A binder to this site on the bacterial XisI protein faces a mixed chemical problem: exposed leucine, isoleucine, methionine and phenylalanine side chains lie among acidic ones, spread across helices, strands and loops. Covering oily groups is generally favorable, while taking water away from charged ones is costly.

Target sequence: MDKITEYKTIVSALVTEIAEMTPADEQAETQLIIDNERGHYLLFSVGWQQNRREYLPFVHIDIQPNGRVYIQHDGTDLKIALLLVEKGIPKQDIVLAFQAPHRRHLIGEFAVA

Starting nanobody: QLQLVESGGGLVQPGGSLRLSCEASGKSLSLGGAYWYRQAPGKQRELVAFITRGGTGTYADSVKGRFTISRDNAKNTVYLQMNSLRPEDTAIYYCAKLFKVQGTLDGIWGKGTPVTVSS

In silico complex, binder last:
């Protein structure tokens, strides 16, 4: 199994597990959106909290052709980057993309691009 | 289809002990922290104890020194050891796996196990 396919398996399994821990109710649901071919993995909260629209991504991970995993957004307190490391993706293959590119070198062991 | 099943509740005398178990089926308990809540008749559900992924426990003031939360990741189980039980500990005890999503707690709750502390 090549590196990109392995990372897709790891990321897909993680976002699926998070989705299963956020079950739908009458007000809002978690929508899991996976494009394995293009390497996009998203969780959206969609619904209504009384009179307020709930419509926003709370997790967004991309796997790019360069073999790196980009965390575009982590709206949880799970520390997704560290979970990916625990599951076998080395820090040098993970980009904290929610940081501006010029600030990523301040983050230590994670990749800058 | 993560499910949490509590067990170990029952009737016990004041000063006695019970050990509650919360077993996860289908999936690992590795994500997020694990919680014990309780709800007495006519009251709101209240936090009793929380354990981090790393095993650090935090307790409500009303149970500190009497209750101990622990986890056994190999068994996908979280425990609540309840010692020196008092009548005011009478409640339905709920296990939960919770984490924050955009600042709001979300996650999975068990069905609860009743605990009655009475002579």
């Amino acid at each position: 199994m090549d590196k990109i396919t392995e990372y897709k398996t790891i990321v897909s399994a993680l976002v699926t597990e998070i989705a299963e821990m956020t079950p739908a109710d009458e007000q809002a649901e978690t929508q899991l959106i996976i494009d394995n071919e293009r390497g996009h993995y998203l969780l959206f909260s969609v619904g209504w909290q009384q009179n307020r629209r709930e419509y926003l991504p709370f997790v967004h991970i991309d796997i790019q052709p360069n073999g790196r995993v980009y965390i575009q957004h982590d709206g949880t307190d799970l520390k997704i980057a560290l979970l990916l490391v625990e599951k076998g993706i080395p820090k040098q293959d993970i980009v904290l993309a929610f940081q501006a590119p010029h600030r990523r070198h301040l983050i230590g062991e994670f990749a800058v691009a | 289809q993560l499910q949490l099943v509590e067990s170990g509740g029952g009737l016990v005398q004041p000063g006695g002990s019970l050990r509650l178990s919360c077993e996860a089926s289908g999936k690992s308990l590795s994500l997020g922290g694990a919680y014990w809540y309780r709800q007495a008749p006519g009251k709101q559900r209240e936090l009793v104890a929380f354990i981090t992924r790393g095993g650090t426990g935090t307790y409500a003031d009303s149970v500190k020194g009497r209750f101990t939360i622990s986890r056994d990741n190999a068994k996908n189980t979280v425990y609540l050891q309840m010692n020196s039980l008092r009548p005011e500990d009478t409640a339905i005890y709920y296990c939960a796996k919770l984490f924050k999503v955009q600042g709001t707690l979300d996650g999975i709750w068990g069905k609860g196990t009743p605990v009655t502390v009475s002579s």

All structures and binding outcomes here come from evaluating computer models, not from measurements. Numbering runs sequentially along each chain rather than by an antibody scheme. Every edit is to the nanobody, whose binding loops are CDR1, CDR2 and CDR3. Each variant is built on and compared with the working design, the best so far.

What comes of S28Q with R53K? In CDR1, S28 only grazes target E17, while R53 in CDR2 forms a salt bridge with target E86.

Prediction: The variant is predicted to bind better and becomes the working design. K53 keeps the bridge, and Q28 has no stable partner. Binder S30 and L31 gain hydrogen bonds to target E17, which may outweigh contacts lost with target L83 and H73.

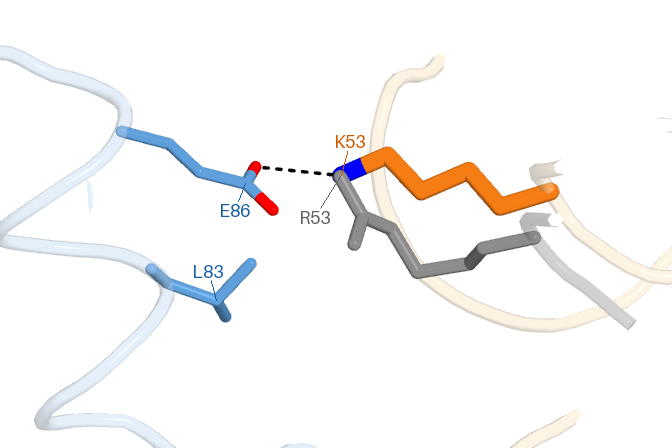
R53K beside target L83 and E86, with the old side chain gray, the new one orange and target residues blue. Dashes in these pictures mark polar contacts in a single prediction; the description keeps to bonds found in a majority of the models.

How do L29Y, K97T and V101S fare? L29 in CDR1 and K97 in CDR3 rest on target M21, and V101 in CDR3 on target F58.

Prediction: Predicted affinity falls sharply. The variant has no reliable placement on the target, so lost nonpolar packing is only a possible cause.

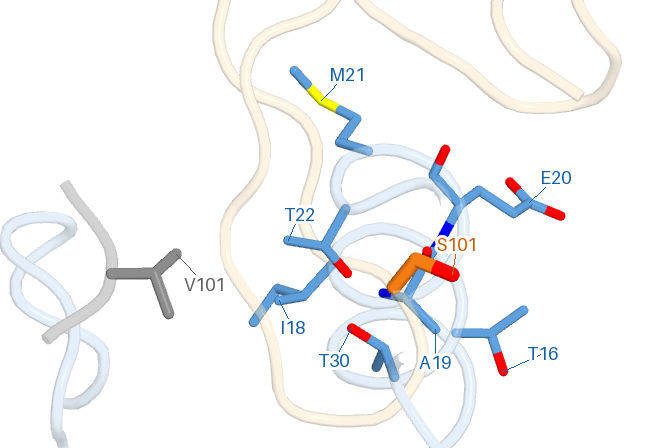
V101S, overlaid on the earlier design's pose, with target I18, M21 and T22.

What if K100G and Q102G put glycines into CDR3? K100 lies against target D77 and hydrogen-bonds to it through its backbone. Q102 contacts target L56 and F58 and pairs backbones with target G75.

Prediction: This variant is predicted to bind much worse, and no convincing complex emerges. Glycine can still form backbone hydrogen bonds, but it may leave the loop too flexible to hold them.

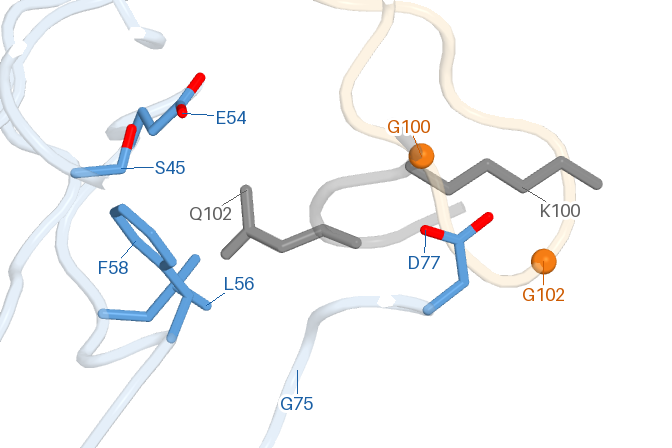
Q102G and K100G, overlaid on the earlier design's pose, with target L56, F58, G75 and D77.

What happens with K27R, K97V and K100A? K27 in CDR1 forms a salt bridge with target E20, K97 touches target M21, and K100 holds target D77.

Prediction: There is a large fall in predicted affinity. How the variant would sit is uncertain, so contacts cannot show which lysine is missed.

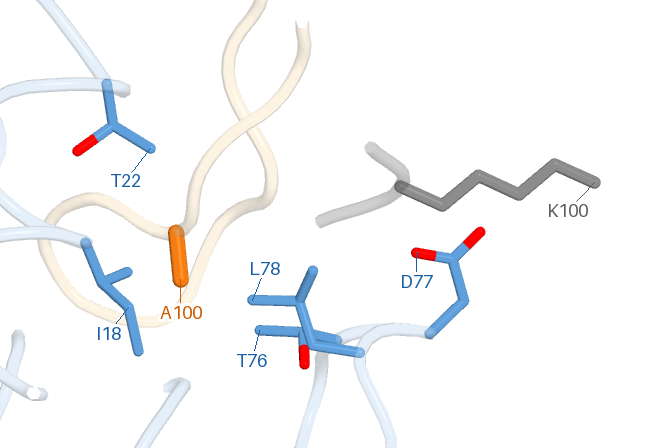
K100A, overlaid on the earlier design's pose, with target T76, D77 and L78.

Suppose leucine and phenylalanine trade places, through L31F and F99L? L31 in CDR1 meets target L14, E17, I18 and L78, while F99 in CDR3 covers target I18, M21, T22, T76 and L78.

Prediction: Predicted affinity falls. F31 adds target M21 and L83, but L99 reaches only target M21 and L78, and binder K53 loses its salt bridge. Extra bulk in CDR1 apparently does not make up for these losses.

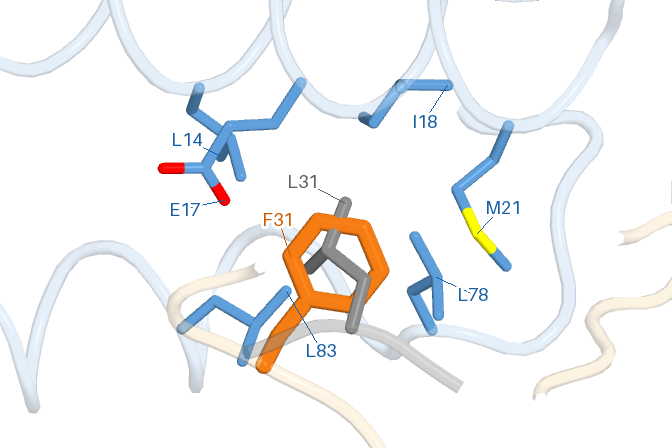
L31F among target L14, E17, I18, M21, L78 and L83.

What do S30I, L31I and V101W do together? S30 and the L31 backbone hydrogen-bond to target E17, the L31 side chain nestles against target L14, I18 and L78, and V101 touches target F58.

Prediction: The variant is predicted to bind far worse, with no dependable bound structure. Losing the serine hydroxyl, moving the leucine's branch point or adding a bulky tryptophan could each disturb the fit.

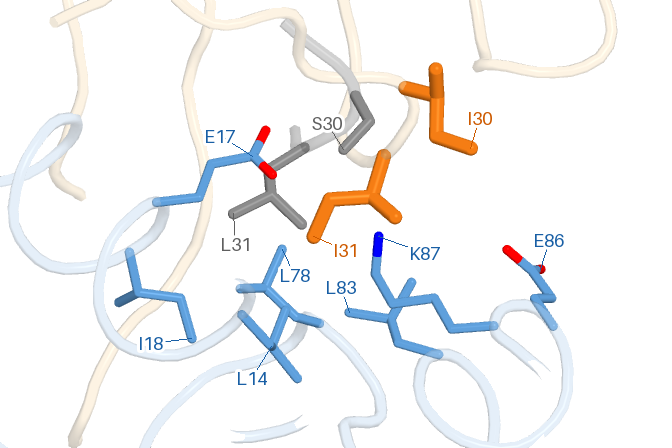
L31I and S30I, overlaid on the earlier design's pose, with target L14, E17, I18 and L83.

How does the site take the arginines of K53R and Q102R? K53 pairs with target E86, and Q102 lies on target L56 and F58 while bonding to the backbone of target G75.

Prediction: The variant is predicted to bind worse. R53 keeps the salt bridge, and R102 gains one with target E54 and a hydrogen bond to target S45. However, it leaves target F58 and G75, suggesting that those contacts are worth more than the new polar ones.

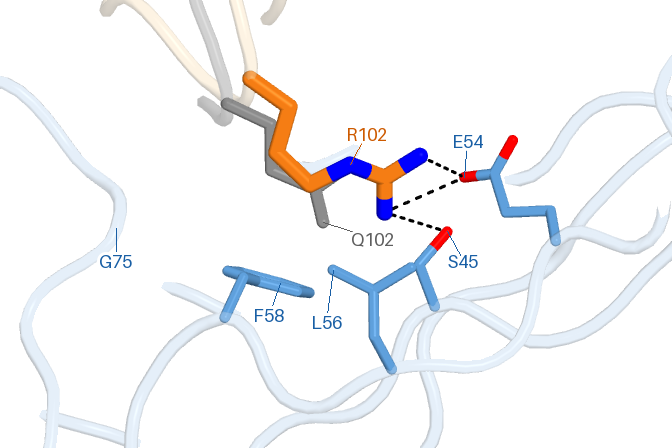
Q102R with target S45, E54, L56, F58 and G75.

What follows from F99M and Q102H? F99 spans target I18, M21, T22, T76 and L78, and Q102 sits at target L56, F58 and G75.

Prediction: Predicted affinity rises, and both edits enter the working design. M99 retains all those partners except T22. H102 keeps the glutamine's contacts and also presses against target G75, so its flat ring may fit more closely. Binder Q1, L2 and Q28 gain hydrogen bonds to the target backbone, while binder K27 and S30 lose polar contacts. Neither edit can be credited alone.

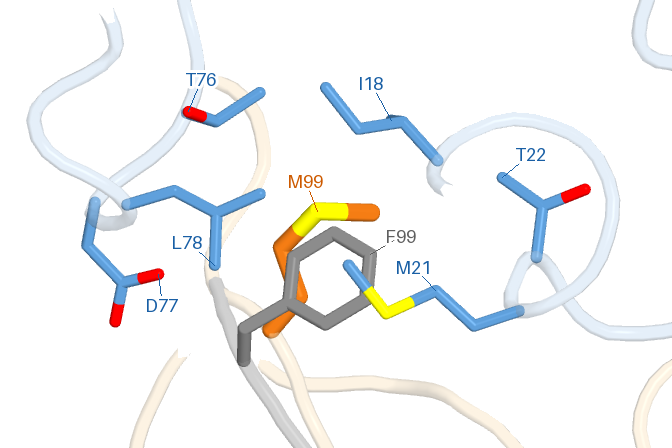
F99M among target I18, M21, T22, T76 and L78.

What about G32N, M99F and D106T? G32 in CDR1 has no lasting contact, M99 touches target I18, M21, T76 and L78, and D106 in CDR3 leans on target P23.

Prediction: This combination is predicted to bind better and becomes the working design. N32 reaches target L78, F99 regains target T22, and T106 only brushes target P23. Fuller packing may help, as may removing a negative charge near an acidic surface.

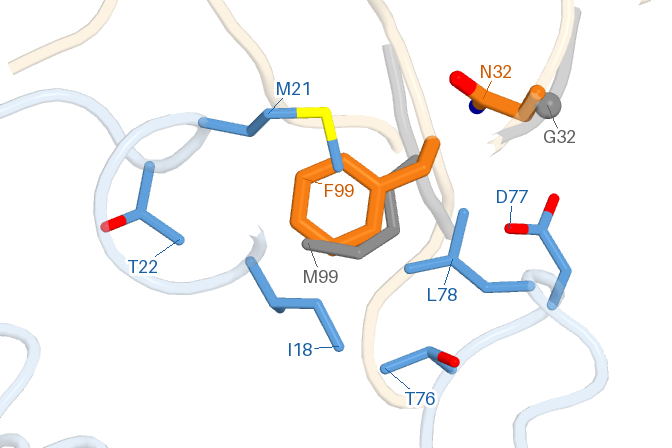
M99F and G32N with target I18, M21, T22, T76 and L78.

Where do K53Y and I108V lead? K53 forms the salt bridge with target E86, and I108 in CDR3 rests on target M21.

Prediction: Predicted affinity drops steeply. Both new residues touch the same partners, but tyrosine cannot pair charges with the glutamate. That loss probably contributes, along with lost hydrogen bonds from binder Q1 and Q28.

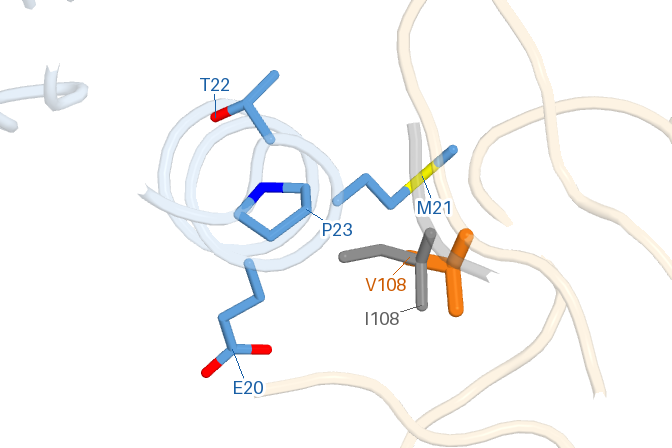
I108V near target E20, M21, T22 and P23.

What is the effect of K53S with G107Y? K53 pairs with target E86, while G107 in CDR3 skims target M21 and P23.

Prediction: The pair is predicted to bind much worse, and the model settles on no clear arrangement. Serine lacks the charge for a salt bridge, and tyrosine may not fit where glycine sits.

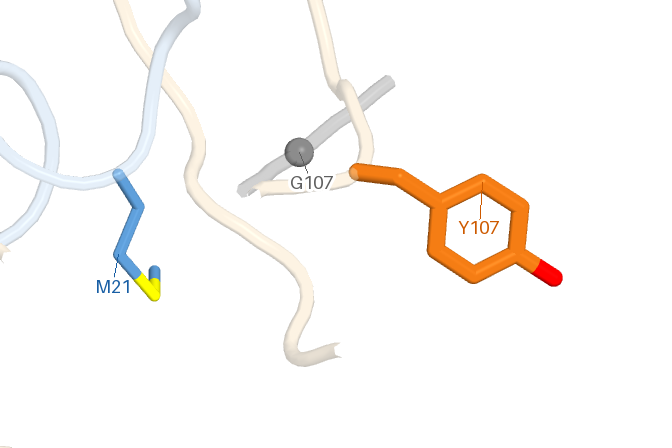
G107Y, overlaid on the earlier design's pose, with target M21.

How do S30N, L31G and K100H compare? S30 lightly touches target L83 and E86, L31 now lies against target L14, E17, M21 and L83, and K100 holds target D77.

Prediction: Predicted affinity falls a long way. H100 keeps the backbone bonds to target D77 and adds another hydrogen bond, but neither N30 nor G31 stays in contact with the target. Stripping the leucine from the helical surface is a likely cost.

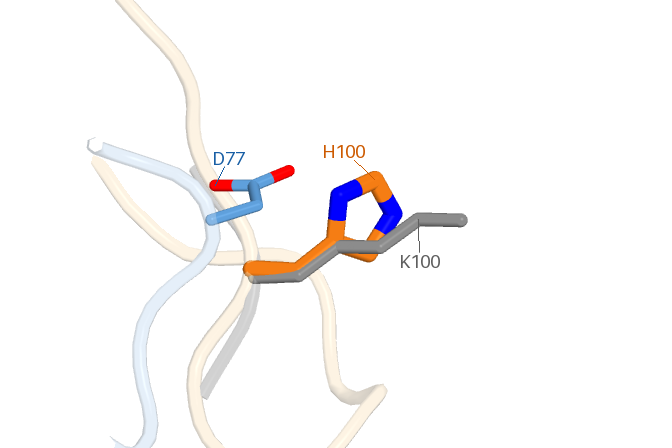
K100H beside target D77.

What if N32M accompanies V101Y? N32 contacts target L78, and V101 contacts target F58.

Prediction: The variant is predicted to bind far worse. No trustworthy interface is available to explain why, though either larger side chain could crowd its neighbors.

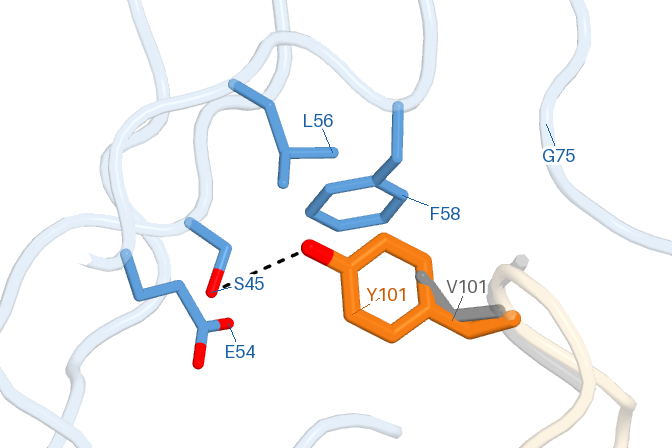
V101Y with target S45, E54, L56, F58 and G75.

How does CDR3 respond to K97H, K100E and I108L? K97 now just grazes target M21, I108 rests on that methionine, and K100 lies along target D77.

Prediction: A steep fall in predicted affinity follows. H97 remains marginal, and L108 adds target P23. E100 preserves the backbone bonds but brings its negative charge close to target D77, so repulsion plausibly adds to the cost of replacing the lysine.

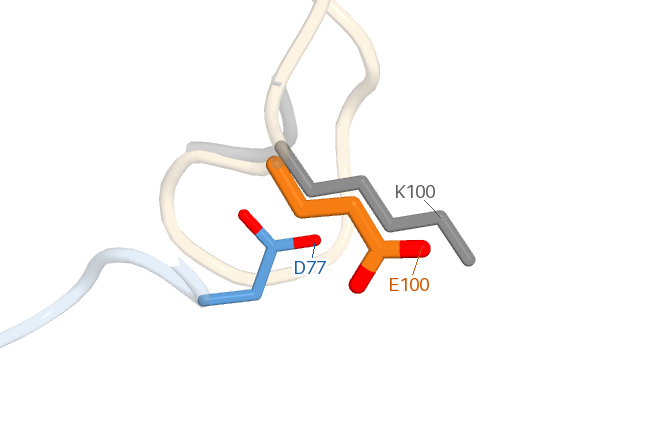
K100E beside target D77.

What results from N32I and V101A? The asparagine sits against target L78 and the valine against target F58.

Prediction: This variant is predicted to bind much worse. Both contacts survive, and I32 adds target M21, so the local contacts do not explain the result. Binder Q1, L2 and Q28 lose their hydrogen bonds to the target backbone, which may reflect poorer overall seating.

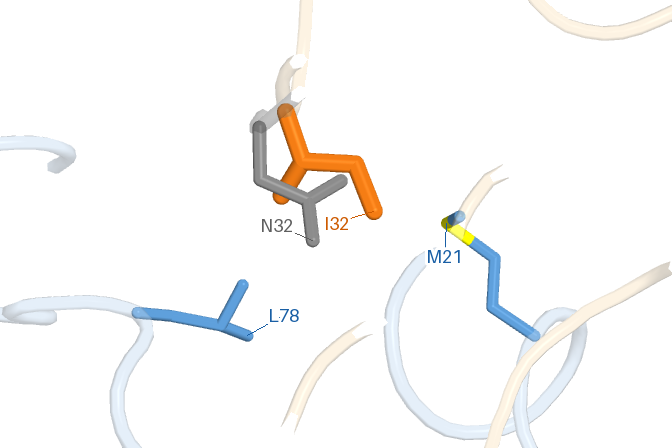
N32I with target M21 and L78.

What do Q28S and F99L change? Q28 now lies against target E17 and M21 and hydrogen-bonds to target E20 and the E17 backbone. F99 covers target I18, M21, T22, T76 and L78.

Prediction: Predicted affinity falls. S28 has no steady partner, and L99 gives up target I18 and T22. Both smaller side chains seem to lack the reach of those they replace.

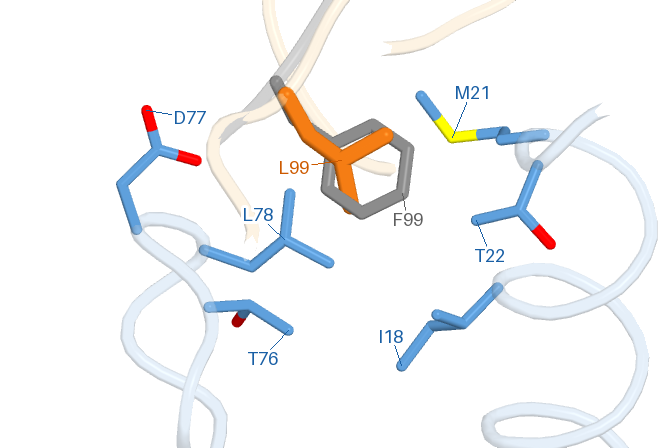
F99L among target I18, M21, T22, T76 and L78.

What happens when K27S and F99Y introduce hydroxyl groups? K27 now only brushes target E17, while F99 occupies the patch around target I18, M21 and L78.

Prediction: The variant is predicted to bind far worse. S27 stays peripheral, and Y99 keeps most of the ring's contacts while hydrogen-bonding to target T22. That bond may not repay the cost of burying a hydroxyl, and binder Q28 also loses its hold on target E17.

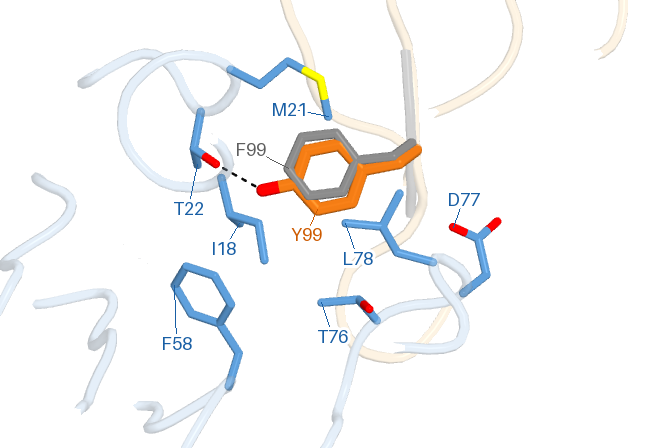
F99Y among target I18, M21, T22, T76 and L78.

How do K100R and H102G fare? K100 holds target D77. H102 lies against target L56, F58 and G75, with hydrogen bonds to target H73 and the G75 backbone.

Prediction: Predicted affinity falls sharply. Both positions keep their backbone bonds, but the histidine's side-chain contacts vanish and the nanobody shifts on the target. Since R100 preserves the lysine's charge and contacts, the missing ring is the likelier cause.

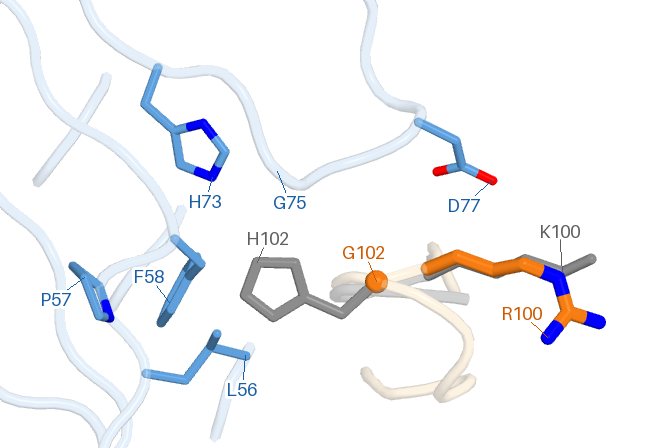
H102G and K100R with target L56, F58, H73, G75 and D77.

What do the aromatic edits L31W and H102F bring? L31 contacts target L14, E17, M21 and L83, and H102 sits at target L56, F58 and G75 while hydrogen-bonding to target H73.

Prediction: This pair is predicted to bind much worse. W31 hydrogen-bonds to target E17 and reaches target L78 but leaves L14. F102 touches target H73 without bonding to it, and binder Q1, L2 and Q28 lose hydrogen bonds. Shape and polar pairing appear to matter more than added bulk.

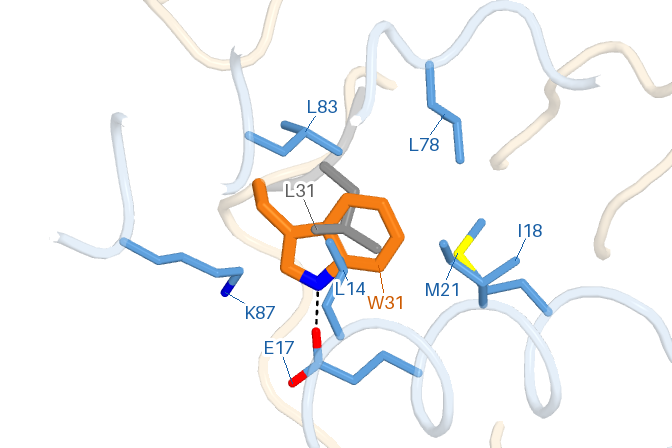
L31W among target L14, E17, M21, L78 and L83.

The best design overall carries S28Q, G32N, R53K, Q102H and D106T, with phenylalanine back at position 99. It is predicted to bind far better than the start, and its interface is modelled with confidence.

Final nanobody: QLQLVESGGGLVQPGGSLRLSCEASGKQLSLNGAYWYRQAPGKQRELVAFITKGGTGTYADSVKGRFTISRDNAKNTVYLQMNSLRPEDTAIYYCAKLFKVHGTLTGIWGKGTPVTVSS

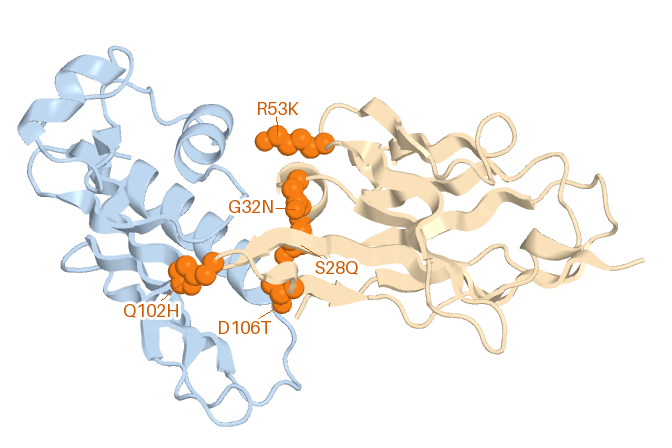
The whole final complex, with the target pale blue, the binder pale orange and side chains that differ from the start as orange spheres.

What, then, does this target want from a binder? The predictions favor closely fitted nonpolar side chains at the center: leucine at binder position 31 against target L14, M21 and L83, and phenylalanine at 99 across target I18, M21, T22, T76 and L78. Methionine at 99 also appears in an improved variant. Binder V101 covers target F58, and binder I108 rests on target M21.

Around that center, they favor polar partners. Binder K100 pairs backbones with target D77, while binder H102 does so with target G75 and also hydrogen-bonds to target H73. Binder K53 offers a positive charge to target E86, Q28 reaches target E17 and E20, and N32 touches target L78. The nanobody's Q1 and L2 add bonds to the target backbone.

The predictions disfavor glycine at binder positions 31, 100 and 102, an acid facing target D77, an uncharged residue at 53, leucine or tyrosine at 99, and aromatic bulk at 31 or 101. Because the edits come in combinations, each preference is an inference, but the pattern suggests that a new contact seldom pays if it displaces the packing and backbone bonds already in place.